# Design review: an antibody Fv against an Agarivorans DUF4250 protein

The starting design is an antibody Fv that sits against a largely helical surface of a DUF4250 domain-containing protein from Agarivorans. All structures and effects described here are predictions, and none rests on a binding measurement.

Target sequence: MLDQQRVQQMDINILVSIVNMQIRNEFSSFTELCRFYELNQSQLSQRLASAGYQLQAKQQQFTAA

Starting design: VH: QVQLVQSGAEVKKPGASVKVSCKAFGYTSTRYNMHWVRQAPGQGLEWVGWIKIDDGKTNYAQKFQGRVTMTRDTSISTAYMELSRLRSDDTAVYYCARFALLTASFDIWGQGTMVTVSS VL: DIQMTQSPSSVSASVGDRVTIACRASESISVNLNWYQQRPGKAPQLLIYAASFLQSGVPSRFSGSGSGTDFTLTINSLQPEDFATYYCQQVERLPYTFGGGTKLEIK

Predicted structure:
């Protein structure tokens, strides 16, 4: 399964919604999510940032700037 | 090939406990969270809780808090759900289901375990 | 908790018909909505995730749409194997909740 490849191809607004719900419901942090599923954290973070989504460290949620 | 196989049907009296097992095949169980969902006869689906297979952390629906315990044995790729102080309205089919990251969904379900609680 | 309301609760249709099933959330769930099919005596099976994406192996006659609170599952050109119960599910927030189901029966 090419989870990293599919993450790169997914619509960015859907991706941020899925990432935020996973942190909220299944994990406790973006780092934990990326480590658990072996995703490239830098690359994913930069892709979300390119669309204006930044990680709010206390809430562990990506929000639009 | 990828599948979840659950233990067989159980008949219990009110006040007893039941422990249902769910064995994972064809994938690395420590890379997924396992959820439990139940369905009373002729009724819809109700979420019970989840267990993180890698570290054993759990999250239970408030309705089951204090009566449900979820555990796992990673050496045999098996998750367990135990429900205590059974009541007749706990009669249901209990499913384990794998939560998939990229689809954010239950992509694989066990075959279900019927638990009947009757006096 | 987020309540999910499905309609209709049952529908009678013929092979070849087009059927539309609605699902409404009590508050916005973005696109965090899944559709499942359950045949009698079987476990549910995933059809659609993230409101509109077909799970691998699901026939293209199934489609989903919607975002926010209002969602639709459409089945084009019903086949005999499509007569089952359909459930929507929100995964926006725990506890995950399901709609009450829509039973699709042969006319």
């Amino acid at each position: 399964m090419l989870d990293q490849q599919r993450v790169q191809q997914m619509d960015i607004n859907i991706l941020v919604s899925i990432v935020n719900m996973q942190i909220r419901n299944e994990f406790s942090s973006f780092t934990e999510l990326c480590r658990f599923y072996e995703l490239n954290q830098s690359q994913l973070s930069q892709r979300l940032a390119s669309a204006g989504y930044q990680l709010q460290a206390k809430q562990q949620q990506f929000t639009a700037a | 090939q990828v599948q979840l196989v659950q233990s067989g049907a159980e008949v219990k009296k009110p006040g007893a406990s039941v422990k249902v097992s769910c064995k994972a095949f064809g994938y690395t169980s420590t890379r997924y969270n396992m959820h439990w969902v139940r369905q009373a006869p002729g009724q819809g689906l109700e979420w019970v809780g989840w267990i993180k297979i890698d570290d054993g952390k759990t999250n239970y629906a408030q309705k089951f808090q204090g009566r449900v315990t979820m555990t796992r044995d990673t050496s045999i790729s098996t998750a367990y759900m135990e429900l205590s102080r059974l009541r007749s309205d706990d009669t249901a089919v209990y499913y384990c289901a794998r939560f998939a990251l990229l689809t954010a969904s239950f992509d694989i379900w066990g075959q279900g375990t019927m638990v009947t609680v009757s006096s | 908790d987020i309540q999910m309301t499905q309609s209709p609760s049952s529908v009678s249709a013929s092979v070849g018909d087009r059927v539309t099933i609605a699902c409404r959330a009590s508050e916005s769930i973005s696109v965090n909505l899944n559709w499942y099919q359950q045949r009698p005596g079987k476990a549910p099976q995933l059809l659609i995730y993230a409101a509109s994406f077909l799970q691998s192996g699901v026939p293209s006659r199934f489609s989903g749409s919607g975002s926010g609170t209002d969602f639709t599952l459409t089945i084009n050109s019903l086949q005999p194997e499509d007569f089952a119960t359909y459930y929507c599910q929100q995964v926006e927030r725990l506890p995950y909740t399901f709609g009450g189901g829509t039973k699709l029966e042969i006319k």

Binder residues carry H: for the heavy chain or L: for the light chain, and target residues have no prefix. Numbering runs sequentially along each chain and follows no antibody scheme.

The target's M21, Q22, N25 and E26 lie at the centre of the interface, with E26 accepting hydrogen bonds from H:N33, H:H35 and L:Y96. CDR-H2 reaches E32 and F36, while CDR-H3 covers I18, M21, Q22 and Y37. The light chain runs from I14 and S17 to R24 and N25. Each round modifies the reference, meaning the best design so far, which at first is the starting design.

## Round 1: N to Y at position L:32

With N to Y at position L:32 in CDR-L1, the Fv is predicted to bind more weakly. L:N32 hydrogen-bonds to S17 and rests against M21. The variant cannot be placed reliably on the target, so its contacts are unknown, but a rigid aromatic ring may be too bulky this close to the helix. The asparagine stays.

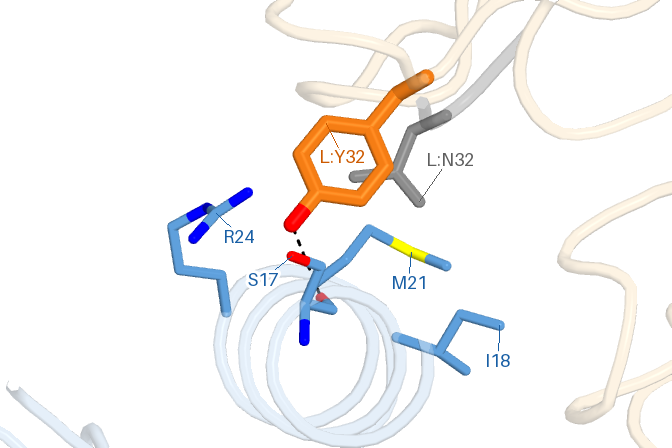
N to Y at position L:32, with the old side chain in gray, the new one in orange, and target residues S17, I18, M21 and R24 in blue. In every panel, a dashed line is a polar contact in that particular model; some don't hold up in repeat predictions, and the text doesn't count them.

## Round 2: F to Y at position H:99

F to Y at position H:99 in CDR-H3 gives a variant predicted to bind more weakly. H:F99 lies against M21, Q22 and E26, and no dependable model of the tyrosine complex emerges. The only chemical difference is a hydroxyl, which suggests there is little room beyond the ring. The substitution is dropped.

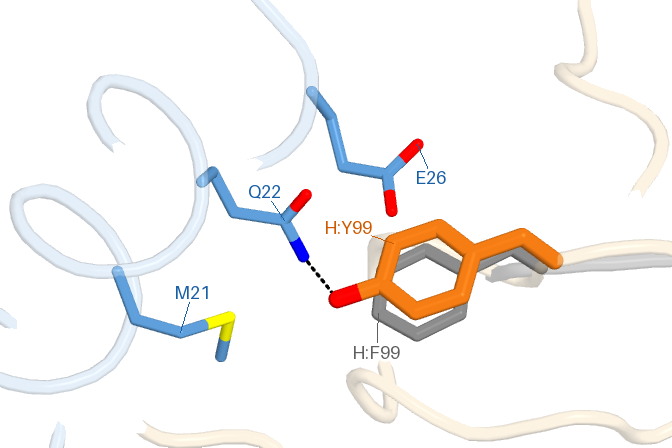
F to Y at position H:99, beside target residues M21, Q22 and E26.

## Round 3: N to I at position H:33 and K to R at position H:52

Combining N to I at position H:33 with K to R at position H:52 yields a design predicted to bind more tightly. In CDR-H1, the asparagine's hydrogen bond to E26 gives way to isoleucine packing against E26, F27 and F36. In CDR-H2, arginine keeps the lysine's salt bridge to E32 and hydrogen bond to the E26 backbone, and also meets F27 and F36.

Covering these aromatic residues plausibly outweighs the lost hydrogen bond, though this round cannot apportion the credit. Both substitutions enter the reference.

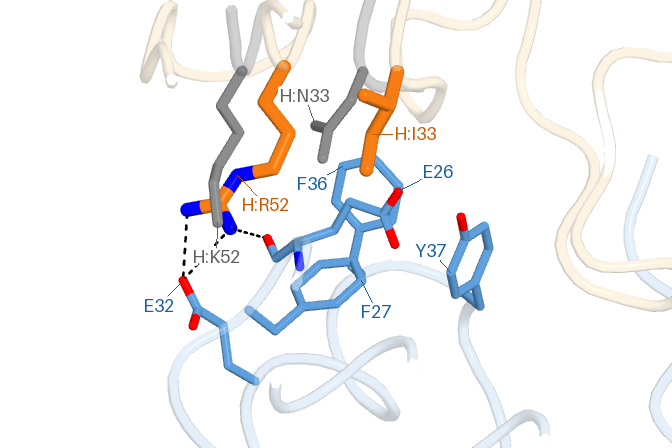
N to I at position H:33 and K to R at position H:52, with target residues E26, F27, E32, F36 and Y37.

## Round 4: Y to P at position H:32 and N to F at position H:59

Y to P at position H:32, made together with N to F at position H:59, is predicted to make the Fv bind far more weakly. In the reference, H:Y32 in CDR-H1 only grazes F36, as H:N59 in CDR-H2 does N25. The variant's placement is uncertain, and such marginal contacts do not explain the loss. Proline may distort its loop, or phenylalanine may crowd its neighbours. Neither is kept.

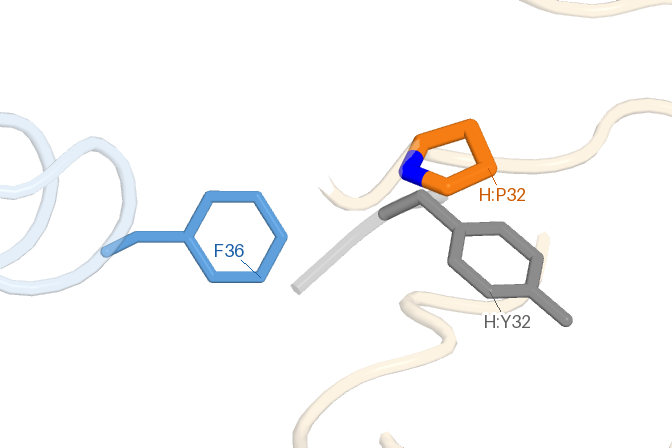
Y to P at position H:32, near target residue F36.

## Round 5: T to L at position H:103

Predicted binding is about the same after T to L at position H:103. This CDR-H3 threonine has no persistent partner on the target, and leucine merely brushes R6. Elsewhere, L:S30 gains a hydrogen bond to S17, while H:L101 loses its backbone bond to Q22 and L:Y96 leaves M21. The larger side chain seems to find little to bury, and the reference stands.

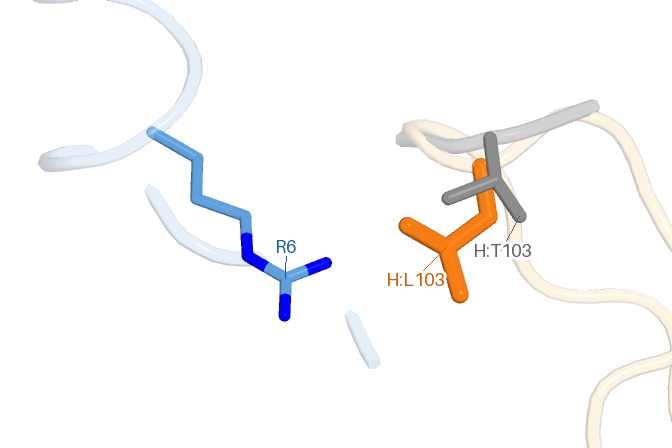
T to L at position H:103, near target residue R6.

## Round 6: R to E at position H:52

The variant with R to E at position H:52 is predicted to bind far more weakly. H:R52 pairs with E32, donates a hydrogen bond to the E26 backbone and lies along F27 and F36. Although the glutamate complex cannot be modelled with confidence, repulsion is a likely cause: the substitution puts an acid near E26 and E32, with H:D55 already close by. Arginine is retained.

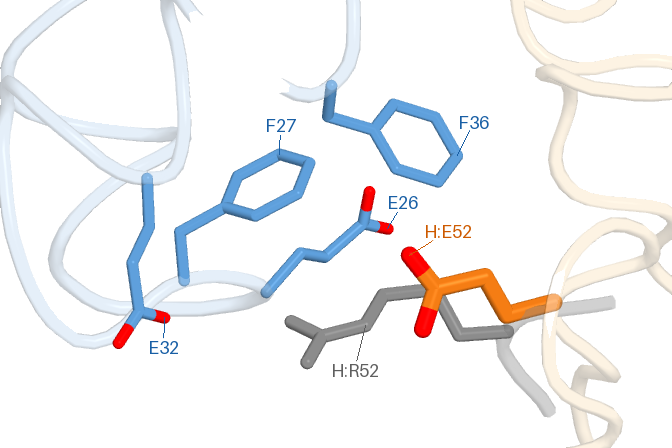
R to E at position H:52, with target residues E26, F27, E32 and F36.

## Round 7: L to F at position H:101

After L to F at position H:101 in CDR-H3, the design is predicted to bind more tightly. Leucine contacts Y37 and bonds to Q22 through its backbone. Phenylalanine preserves both interactions and extends its packing to V7, I18, Q22, L33 and L39, although H:A104 loses touch with I18. The larger ring appears to fill a mostly hydrophobic pocket between the target's helices. This variant becomes the reference.

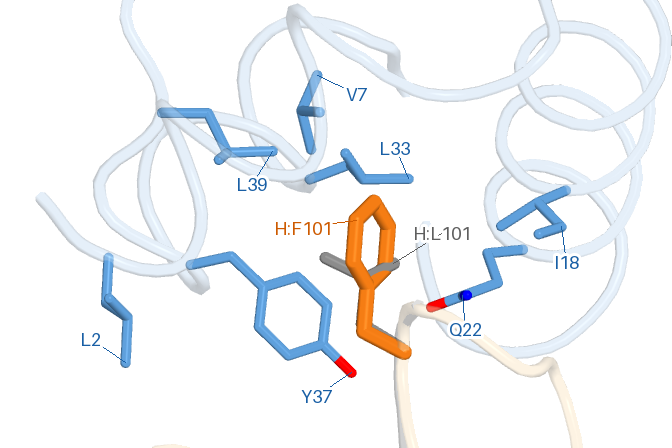
L to F at position H:101, among target residues L2, V7, I18, Q22, L33, Y37 and L39.

## Round 8: Y to L at position H:32

Y to L at position H:32 leaves predicted binding essentially unchanged. Either side chain only skims F36. The adjacent H:R31 trades a hydrogen bond to the R35 backbone for contact with F36. The tyrosine ring therefore seems dispensable, but leucine offers no advantage and is not adopted.

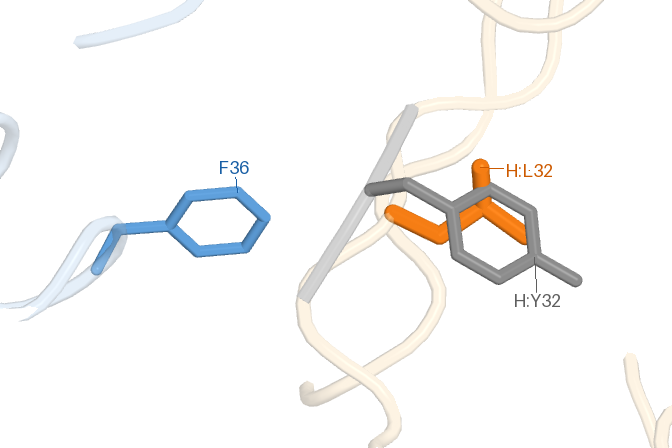
Y to L at position H:32, beside target residue F36.

## Round 9: F to Q at position H:101

With F to Q at position H:101, the Fv is predicted to bind far more weakly. Glutamine keeps the backbone bond to Q22 and the contact with Y37, but lies against M1 and L2 in place of V7, I18, L33 and L39. H:A104, L:V91 and L:Y96 also lose contact with M21. A polar amide is probably a poor match for the nonpolar pocket, and phenylalanine stays.

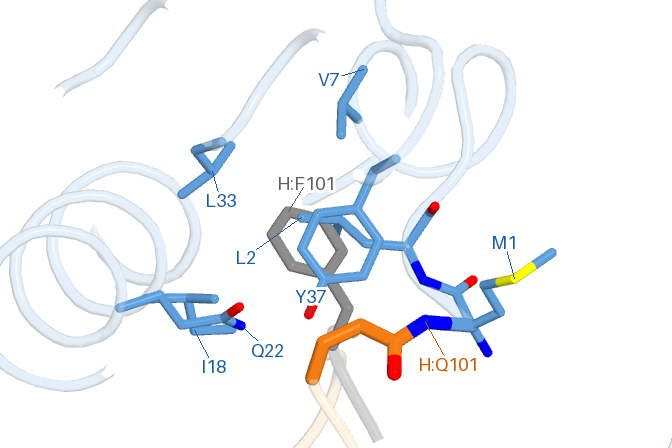
F to Q at position H:101, with target residues M1, L2, V7, I18, Q22, L33 and Y37.

## Round 10: D to L at position H:54

D to L at position H:54 in CDR-H2 produces a design predicted to bind more tightly. Both residues sit against F36, but leucine offers the ring a nonpolar surface, whereas aspartate is costly to shield from water. Removing a negative charge near an acidic part of the target may also help. Farther away, H:L102 gains contact with V7 and M10. The leucine is carried forward.

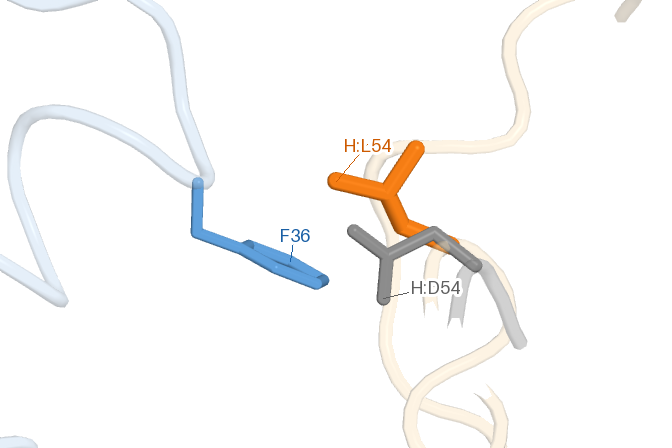
D to L at position H:54, next to target residue F36.

## Round 11: F to L at position L:53

The Fv is predicted to bind about equally well with F to L at position L:53. This CDR-L2 residue touches I14 in both forms, so a smaller hydrophobic side chain appears sufficient. H:F101 loses contact with V7 at no evident cost. The reference is unchanged.

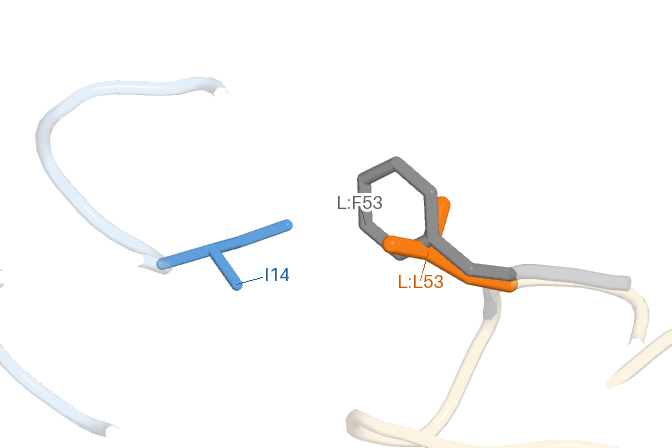
F to L at position L:53, next to target residue I14.

## Round 12: F to L at position H:101

F to L at position H:101 restores the starting residue, and the result is predicted to bind more weakly. Leucine still reaches L2, Q22 and Y37, but gives up V7, I18, L33, L39 and the backbone bond to Q22. In agreement with round 7, size and shape seem to matter here alongside hydrophobicity. The reference keeps H:F101.

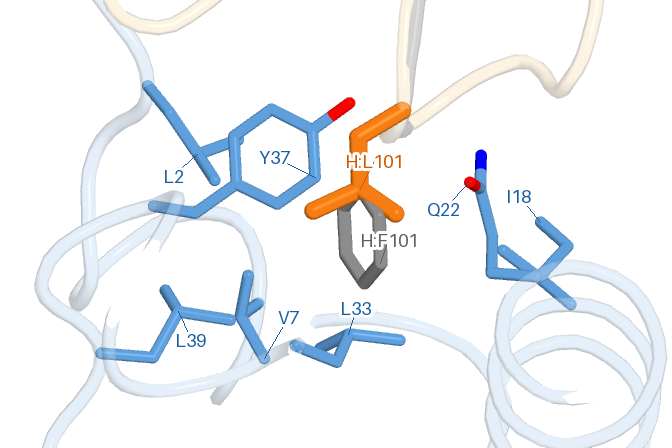
F to L at position H:101, among target residues L2, V7, I18, Q22, L33, Y37 and L39.

## Round 13: W to K at position H:50

W to K at position H:50 in CDR-H2 makes little difference to predicted binding. Tryptophan lies over N25 and E26 and hydrogen-bonds to the N25 backbone. Lysine lets go of N25 and forms a salt bridge with E26, while contacts elsewhere shift, including the loss of H:I33 against F27. The new charge pair may roughly offset the losses. Tryptophan remains in the reference.

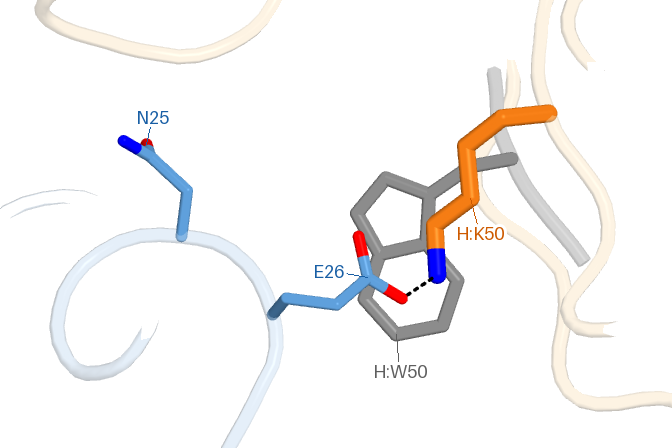
W to K at position H:50, with target residues N25 and E26.

## Round 14: E to L at position L:92

A variant carrying E to L at position L:92 is predicted to bind about as tightly as the reference. This CDR-L3 residue loses its salt bridge with R24, but its backbone hydrogen bonds to R24 and N25 persist. The charge pair thus appears to add little, as is common when water competes for the charges. The substitution is set aside.

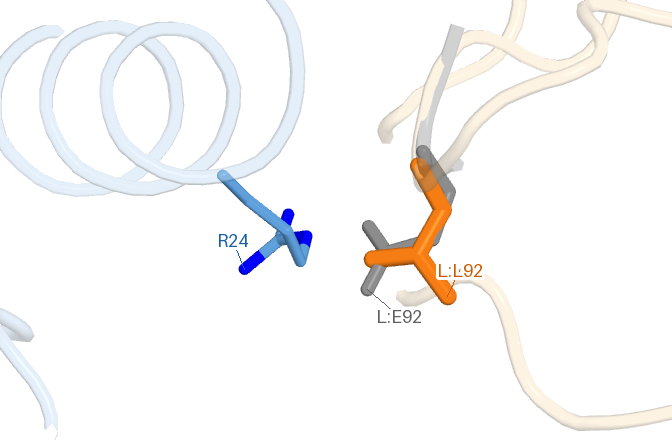
E to L at position L:92, beside target residue R24.

## Round 15: A to G at position H:104

Predicted binding holds level with A to G at position H:104 in CDR-H3. The alanine rests on M21, whereas glycine has only glancing contact with I18 and M21. L:V91 and L:Y96 also come away from M21, and H:F101 gains L15 while losing its bond to Q22. The contacts do not explain why these losses cost so little. Alanine is kept.

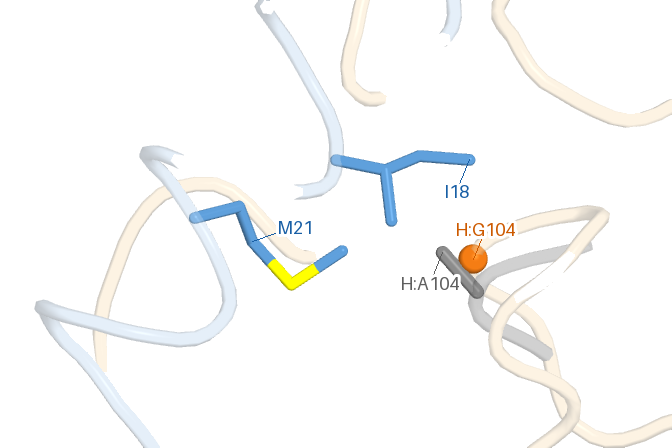
A to G at position H:104, near target residues I18 and M21.

## Round 16: F to S at position H:99

With F to S at position H:99, the design is predicted to bind more tightly. Phenylalanine touches M21 and Q22, while serine makes no lasting contact with the target, so the benefit is probably indirect. H:L102 takes over the backbone bond to Q22 and gains Y37, as H:F101 leaves I18 and Q22 and picks up D3.

A small residue may let CDR-H3 settle more favourably, which would also fit the weaker prediction for tyrosine in round 2. H:S99 joins the reference.

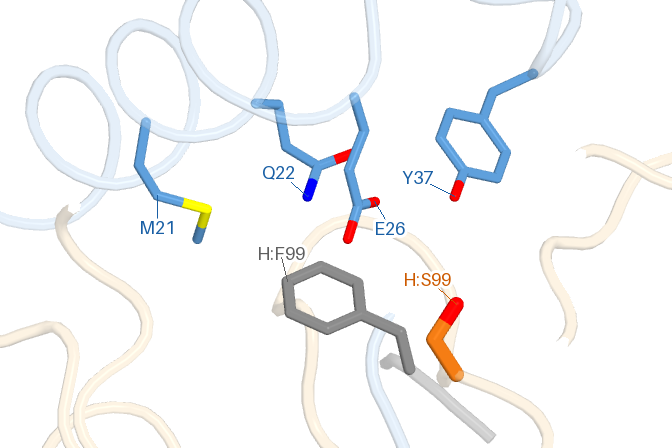
F to S at position H:99, with target residues M21, Q22, E26 and Y37.

## Round 17: N to L at position L:32

N to L at position L:32 brings no clear change in predicted binding. In this reference the asparagine contacts only M21, and leucine adds S17 and I18 without apparent benefit. The site may accommodate a medium side chain more easily than the tyrosine of round 1, although the heavy chain differs between the two rounds. Asparagine stays.

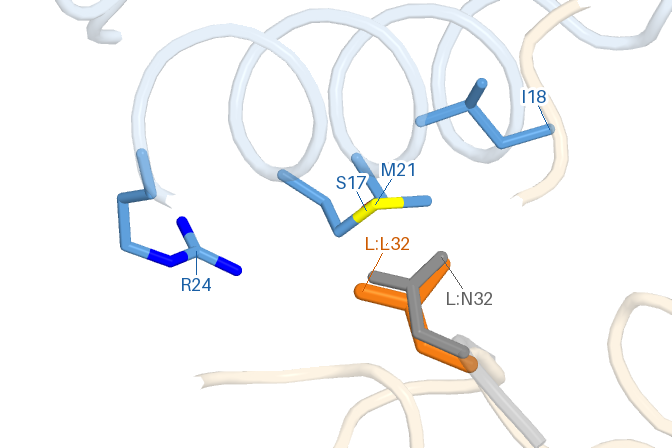
N to L at position L:32, with target residues S17, I18, M21 and R24.

## Round 18: R to K at position H:52

After R to K at position H:52, the Fv is predicted to bind much as before. Lysine reproduces the salt bridge to E32, the bond to the E26 backbone and the packing against F27 and F36. Positive charge seems to be the main requirement, which points to H:I33 as the likelier source of the gain in round 3. The reference retains arginine.

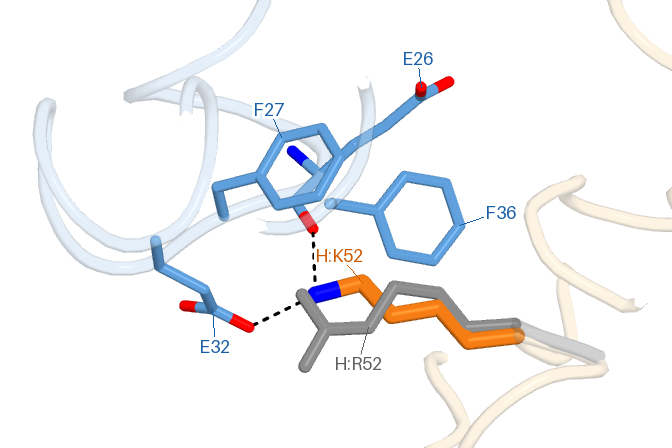
R to K at position H:52, with target residues E26, F27, E32 and F36.

## The final design

The best design in the series is the reference from round 16, which is predicted to bind far more tightly than the start. It carries N to I at position H:33, K to R at position H:52, D to L at position H:54, F to S at position H:99 and L to F at position H:101. Its light chain is unchanged, and its interface is modelled with confidence.

Final design: VH: QVQLVQSGAEVKKPGASVKVSCKAFGYTSTRYIMHWVRQAPGQGLEWVGWIRILDGKTNYAQKFQGRVTMTRDTSISTAYMELSRLRSDDTAVYYCARSAFLTASFDIWGQGTMVTVSS VL: DIQMTQSPSSVSASVGDRVTIACRASESISVNLNWYQQRPGKAPQLLIYAASFLQSGVPSRFSGSGSGTDFTLTINSLQPEDFATYYCQQVERLPYTFGGGTKLEIK

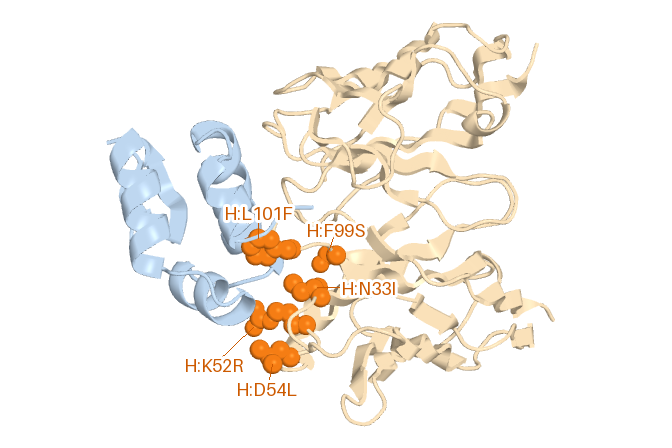
The whole final complex, with the target in pale blue, the binder in pale orange and the side chains that differ from the start as orange spheres.

## What this target wants from a binder

The predictions favour hydrophobic cover on two regions of the target. One is the aromatic patch of F27 and F36, where H:I33 meets both rings and H:L54 meets F36. The other is shared by H:F101, against L2, V7, Y37 and L39, and H:L102, which reaches I18, Q22 and L33. Phenylalanine is the best of the residues tried at H:101, and a small serine is preferred at H:99, apparently because it gives the loop room.

Among polar interactions, the predictions favour a positive side chain at H:52, either arginine or lysine, facing E32 and the E26 backbone. H:W50, L:Y96 and the CDR-L3 backbone supply hydrogen bonds along R24, N25 and E26. There is latitude for lysine at H:50, glycine at H:104 and leucine at H:32, H:103, L:32, L:53 or L:92, each tolerated individually without a predicted gain.

The predictions argue against an acid at H:52 or H:54, a smaller or polar residue at H:101, an aromatic ring at H:99, tyrosine at L:32, and the pairing of proline at H:32 with phenylalanine at H:59.